Editing an antibody against a bacterial translation initiation inhibitor

The target was a protein from Pseudomonadota annotated as a translation initiation inhibitor, possibly a single domain of it. The binder was an antibody Fv, made of a VH and a VL domain. All structures and effects on binding described here were computed with a model, and none was measured.

Target sequence: MTIQRIEPGARMSGAVVHGNIVYLSGQVGREGDDVQTQARTALAEVDRLLEKAGSHKSRILQATLWLADMADFPAMNPVWEAWIDPANPPARATGEARLAAPGLKFEVIVVAALND

Starting design: VH: DVQLQESGPSLVKPSQTLSLTCSVTGDSTSVFVWSWIRKFPGNRLEYMGYVTFSGRAKYNPSLKSRISITRDTSKNQYYLDLNSVTTEDTATYYCANLPFDYWGQGTLVTVSA VL: DIVLTQSPATLSVTPGNSVSLSCRASQSVSNVLHWYQQKSHESPRLLIKYASTRESGIPSRFSGSGSGTDFTLSINSVETEDFGMYFCQQVYSFNFTFGGGTKLEIK

Residues are numbered sequentially along each chain, not by an antibody scheme. Binder residues carry VH or VL, and all others belong to the target. The site centered on a helical stretch including Met70, Ala71, Phe73, Pro74, Ala75 and Pro78, a largely nonpolar surface. Around it lay a polar rim: Asp34 and Asp69 in loops, Gln36 in a helix and Glu96 on a strand.

A script chose the edits and applied each set to the best design so far, which at first was the starting design.

Design 1 introduced VH R56Y, and the prediction was looser binding. VH Arg56, in CDR-H2, had rested against Asp69, and with tyrosine there the model could not place the antibody reliably. Removing a positive charge beside an acidic part of the rim was a plausible cause.

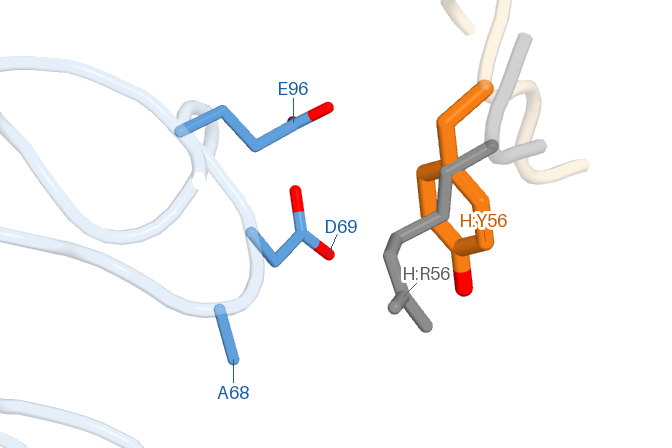
VH R56Y near Asp69 and Glu96, with the old side chain in gray, the new one in orange and target residues in blue. The close-ups each come from a single predicted structure, whose polar contacts are dashed; only those that persist from model to model count as bonds in the text.

With VH T52N + S54D in design 2, the predicted hold on the target loosened sharply. Both original hydroxyl-bearing residues in CDR-H2 had hydrogen bonded to Glu96, and the variant had no dependable binding geometry. An aspartate next to Glu96 could have brought repulsion, though the two edits were not tested apart.

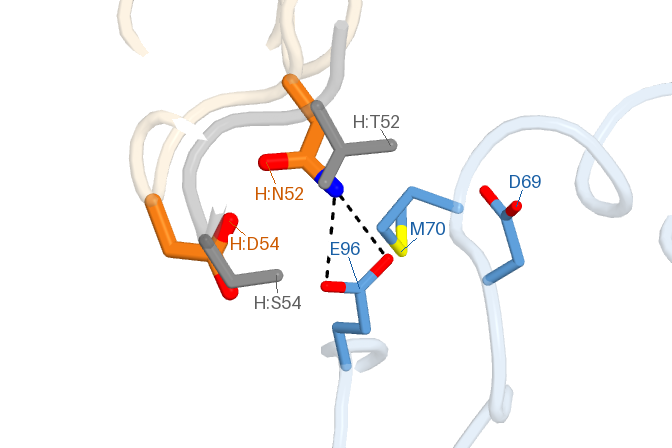
VH T52N + S54D with Asp69, Met70 and Glu96.

Predicted binding after VH Y50N + VH K58Y + VL Y50K, design 3, was far worse than that of the best design so far. VH Tyr50 had hydrogen bonded to Asp69 and touched Ala71, while VH Lys58 had only grazed Asp69. VL Tyr50, in CDR-L2, had covered Pro74 and Pro78 and hydrogen bonded to the Pro74 backbone. No trustworthy complex emerged. Aromatic rings sit well against prolines and small nonpolar residues, so losing both may have mattered.

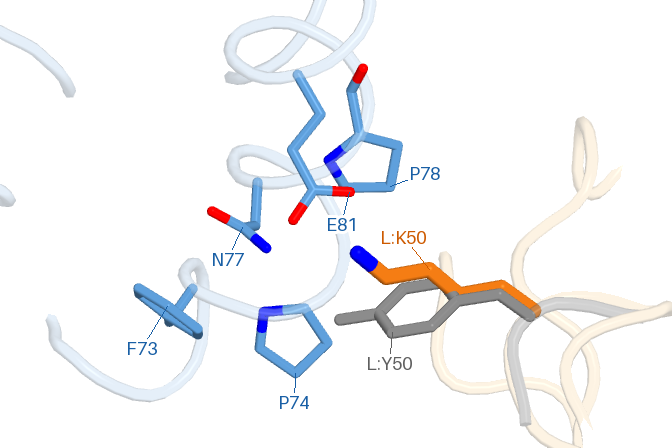
VL Y50K laid onto the earlier design's pose, with Phe73, Pro74 and Pro78.

With VH Y50Q + VL S30T + VL Y50F applied in design 4, binding was presumably maintained. The antibody, however, docked differently. VH Gln50 had no lasting contact, VL Thr30 met Asp85 where the serine had brushed Gln36, and VL Phe50 lay against Asp47, Arg48 and Glu51. A similar result on another surface said little about tolerance at the original site, and the starting design was kept.

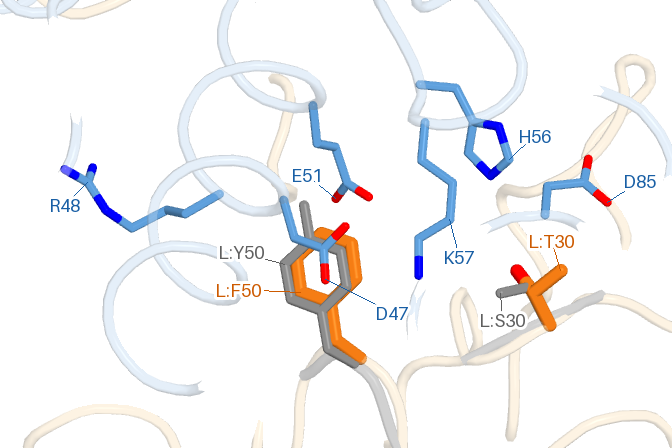
VL Y50F + S30T with Asp47, Arg48, Glu51 and Asp85, the old binder laid onto the new pose.

Design 5 introduced VH Y50I + S54K + R56Y, and much looser binding was predicted. These CDR-H2 positions had supplied hydrogen bonds to Asp69 and Glu96 and contact with Ala71, and the model now found no convincing placement. Lysine might seem a good partner for Glu96, but it could not be judged here, since R56Y had already been unfavorable alone.

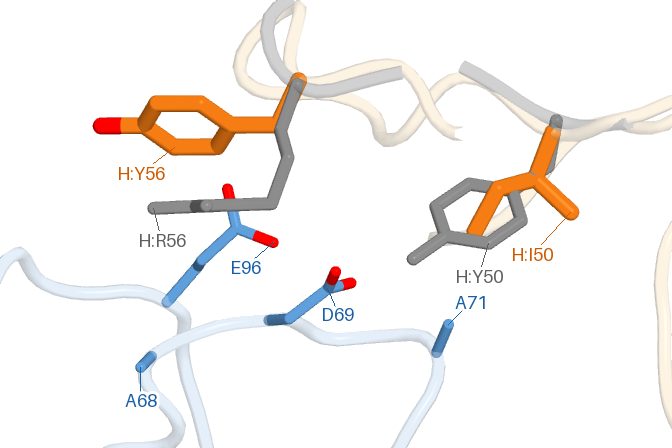
VH R56Y + Y50I laid onto the earlier design's pose, with Asp69, Ala71 and Glu96.

With VH V33L + VL V91L in design 6, the modelled hold tightened. In CDR-H1, VH Leu33 reached Ala71 where valine had touched Met70, and in CDR-L3, VL Leu91 kept the contact with Pro74. VH Phe32 also gained Phe73, and VH Arg56 formed a salt bridge with Glu96. The slightly longer nonpolar side chains may have fitted the helix more snugly. Both were carried forward in the new best design so far.

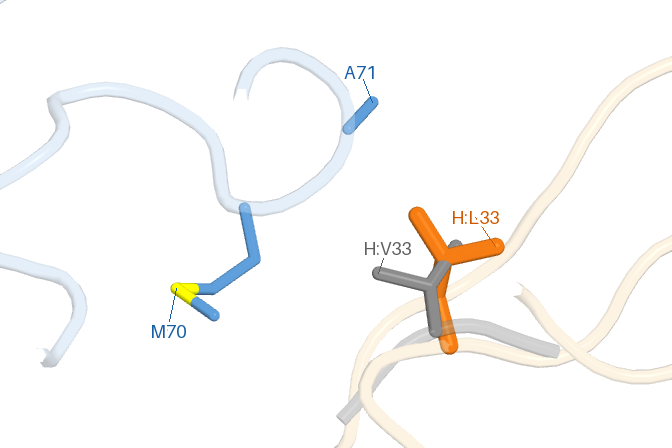
VH V33L with Met70 and Ala71.

Predicted binding after VH L33M + K58R, design 7, was worse than that of design 6. VH Met33 touched Met70 as well as Ala71, and VH Arg58 made a salt bridge with Asp69, which the lysine had scarcely reached. Both looked like gains, so the contacts did not explain the result.

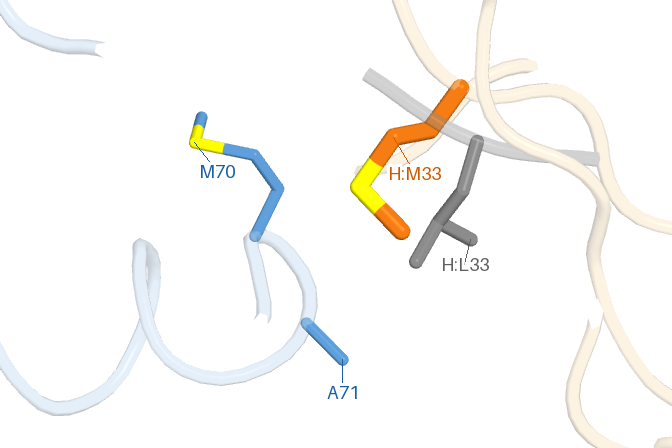
VH L33M with Met70 and Ala71.

With VL F96M applied in design 8, binding was presumably much reduced. VL Phe96, in CDR-L3, had lain against Ala71, and with methionine the antibody's position became uncertain. Since methionine is also nonpolar, this suggested that the flat, rigid shape of the ring mattered.

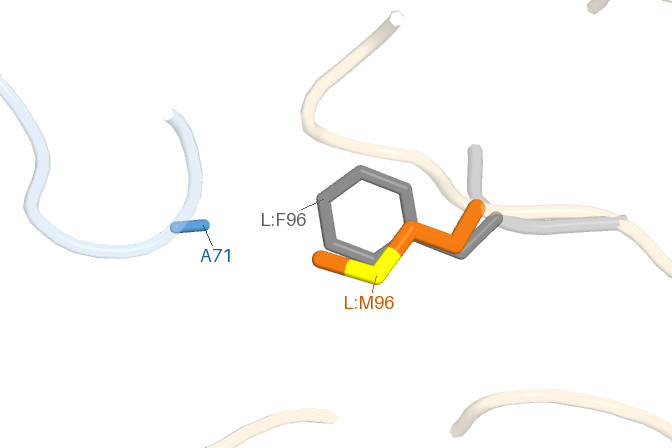
VL F96M with Ala71.

Design 9 introduced VL Y50F + Y92K, and the model predicted far looser binding. Without its hydroxyl, VL Phe50 lost the backbone hydrogen bond and the contact with Pro74, keeping only Pro78. VL Lys92, in CDR-L3, traded the tyrosine's hydrogen bond to Asp34 and contact with Gln36 for a salt bridge with Asp34. The antibody shifted, and VL Val32 also left Pro74. New salt bridges, including one from VH Lys58 to Asp69, apparently could not make up for these losses.

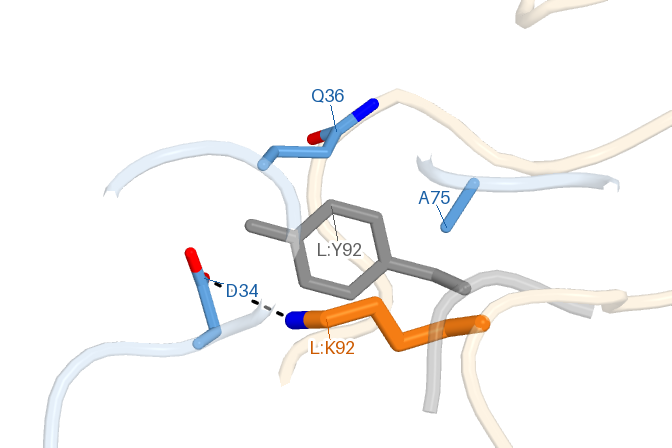
VL Y92K with Asp34, Gln36 and Ala75.

With VH F32W + L33D + K58E in design 10, the computed hold loosened greatly. VH Phe32 and VH Leu33 had covered Met70, Phe73 and Ala71, and the variant could not be docked with any certainty. One acid on a nonpolar patch and another near Asp69 were both likely liabilities, and the bulkier tryptophan could have contributed too.

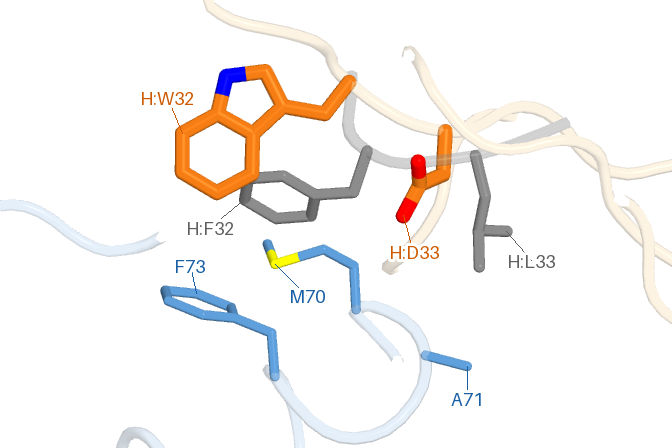
VH L33D + F32W with Met70, Ala71 and Phe73.

Predicted binding after VL F96Y, design 11, was on par with that of the best design so far. The ring stayed against Ala71, and the tyrosine added a hydrogen bond to its backbone. Other contacts were exchanged: VL Phe94 gained Ala71, for example, while VH Leu33 lost it. The edit was not kept, but it supported the idea that this position suited an aromatic ring.

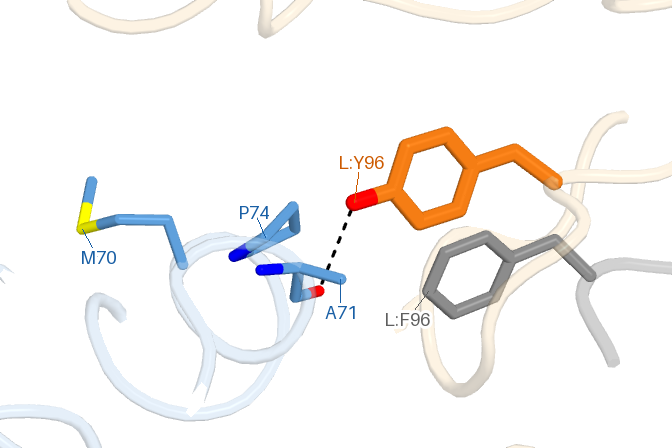
VL F96Y with Met70, Ala71 and Pro74.

With VH L33V + VL S30N applied in design 12, binding was presumably reduced. VH Val33 went back from Ala71 to Met70, and VH Phe32 lost Phe73. In CDR-L1, VL Asn30 kept the serine's hydrogen bond to Gln36 and lay closer against it, while VL Tyr92 lost touch with that residue. Design 6 remained the best design so far.

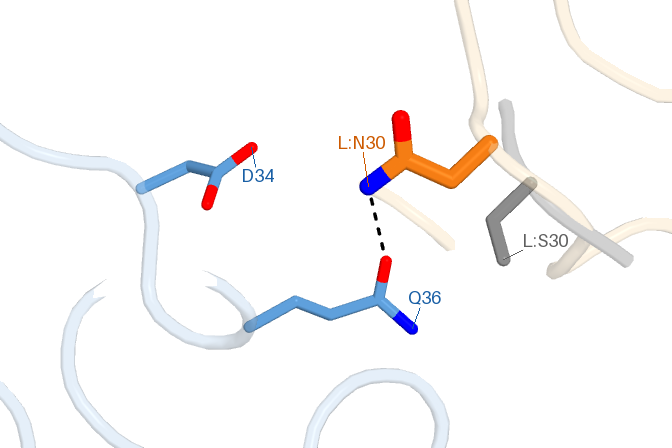
VL S30N with Asp34 and Gln36.

Design 13 introduced VL S30N alone, and tighter binding was predicted. VL Asn30 hydrogen bonded to both Asp34 and Gln36, plausibly because its amide reached further than the serine hydroxyl. VH Lys58 paired with Asp69 and VH Tyr50 bonded to the Ala71 backbone, although some contacts with Ala71 and Pro74 were lost. This became the best design so far. It differed from design 12 only at VH position 33, showing that the model preferred leucine to valine there.

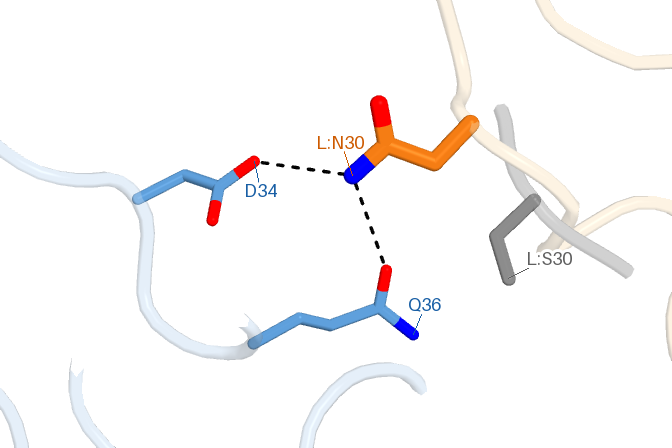
VL S30N with Asp34 and Gln36.

With VH F32P + P99E + D101P in design 14, the predicted hold tightened. VH Pro32 kept the contact with Phe73 but gave up Met70. In CDR-H3, VH Glu99 reached Phe73 where proline had made no steady contact, and VH position 101 stayed clear of the target. Moving prolines may have reshaped the loops, but the contacts did not account clearly for the gain. All three edits were carried forward.

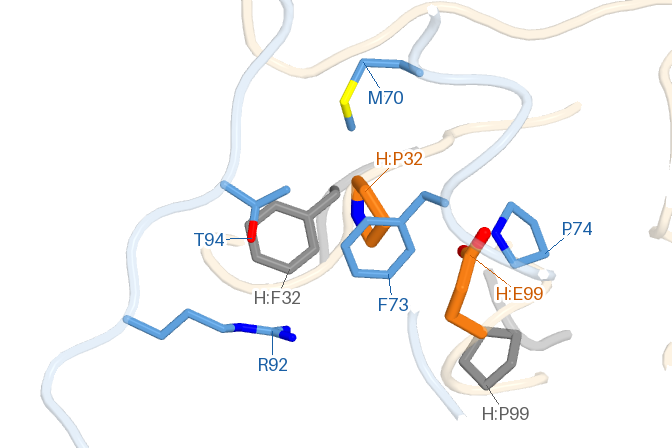
VH F32P + P99E with Met70, Phe73, Pro74 and Arg92.

Predicted binding after VH E99L + VL F96I, design 15, was far worse than that of design 14. VH Leu99 still touched Phe73, but VL Ile96 lost the ring's contacts with Ala71 and Pro74. VH Leu33 also left Pro74, and VH Tyr50 switched its hydrogen bond from the Ala71 backbone to Asp69. This fitted a need for an aromatic residue at VL 96, though losing the glutamate may have mattered as well.

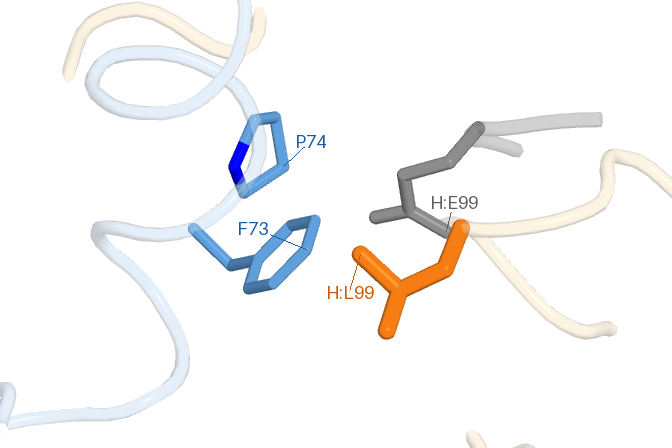
VH E99L with Phe73 and Pro74.

With VH F100Y applied in design 16, binding was presumably maintained. Neither ring at this CDR-H3 position made lasting contact with the target, so the added hydroxyl probably had little to offer. The edit was not kept.

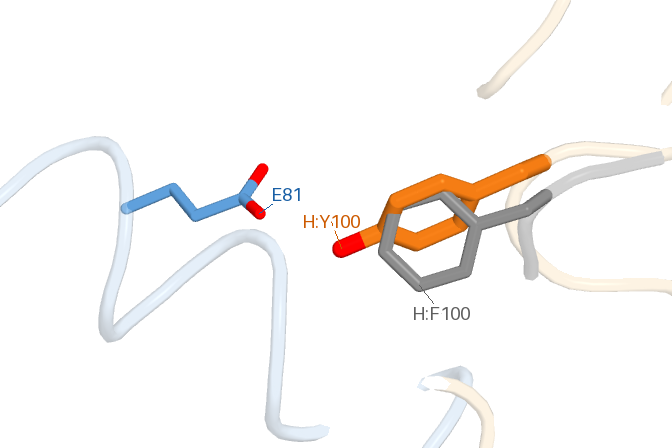
VH F100Y with Glu81.

Design 17 introduced VL N30W, and the prediction was much looser binding. VL Trp30 leaned against Asp34, but the hydrogen bonds to Asp34 and Gln36 disappeared, as did the one from VL Tyr92 to Asp34. The large ring seemed to disrupt a polar network that the compact amide had fitted.

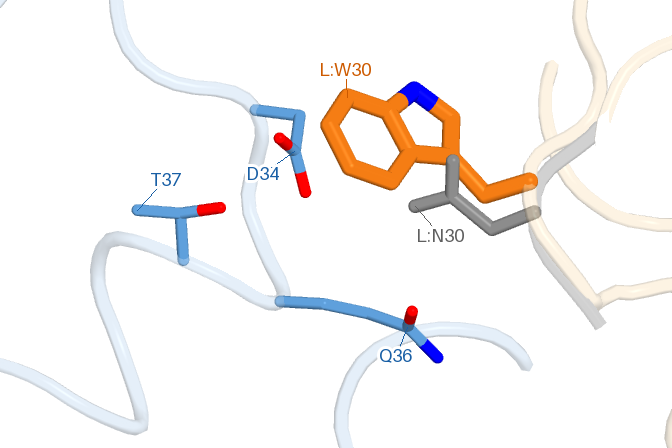
VL N30W with Asp34, Gln36 and Thr37.

Design 14 was the best overall, with a confidently modelled interface and far better predicted binding than the start. It carried VH F32P + V33L + P99E + D101P and VL S30N + V91L.

Final design: VH: DVQLQESGPSLVKPSQTLSLTCSVTGDSTSVPLWSWIRKFPGNRLEYMGYVTFSGRAKYNPSLKSRISITRDTSKNQYYLDLNSVTTEDTATYYCANLEFPYWGQGTLVTVSA VL: DIVLTQSPATLSVTPGNSVSLSCRASQSVNNVLHWYQQKSHESPRLLIKYASTRESGIPSRFSGSGSGTDFTLSINSVETEDFGMYFCQQLYSFNFTFGGGTKLEIK

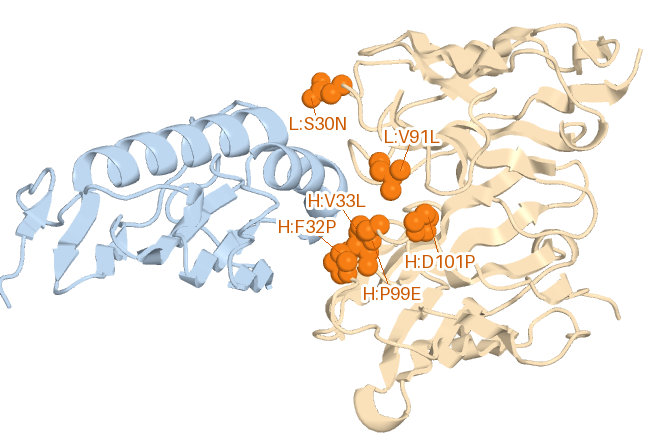
The whole final complex, with the target in pale blue, the binder in pale orange and side chains that differ from the start as orange spheres.

For this target, the predictions favored nonpolar and aromatic cover along the helix. That meant leucine at VH 33 against Met70 and Pro74, and an aromatic ring at VL 96 by Ala71, supported by VL Leu91 and VL Phe94. The tyrosines at VH 50 and VL 50 combined ring contact with hydrogen bonds to the target backbone. VH Pro32 and VH Glu99 met Phe73, although their benefit was seen only together with VH Pro101.

On the rim, the predictions favored positive charges facing the acids, with VH Arg56 at Glu96 and VH Lys58 at Asp69. They also favored hydrogen bonding to Asp34 and Gln36 through a compact amide at VL 30, alongside VL Tyr92 at Asp34. They argued against a bulky ring at VL 30, a nonaromatic residue at VL 96 and tyrosine in place of VH Arg56. Acids added to CDR-H2 or VH 33 also looked risky, though they appeared only in combined edits, and an extra salt bridge was no guarantee of better predicted binding.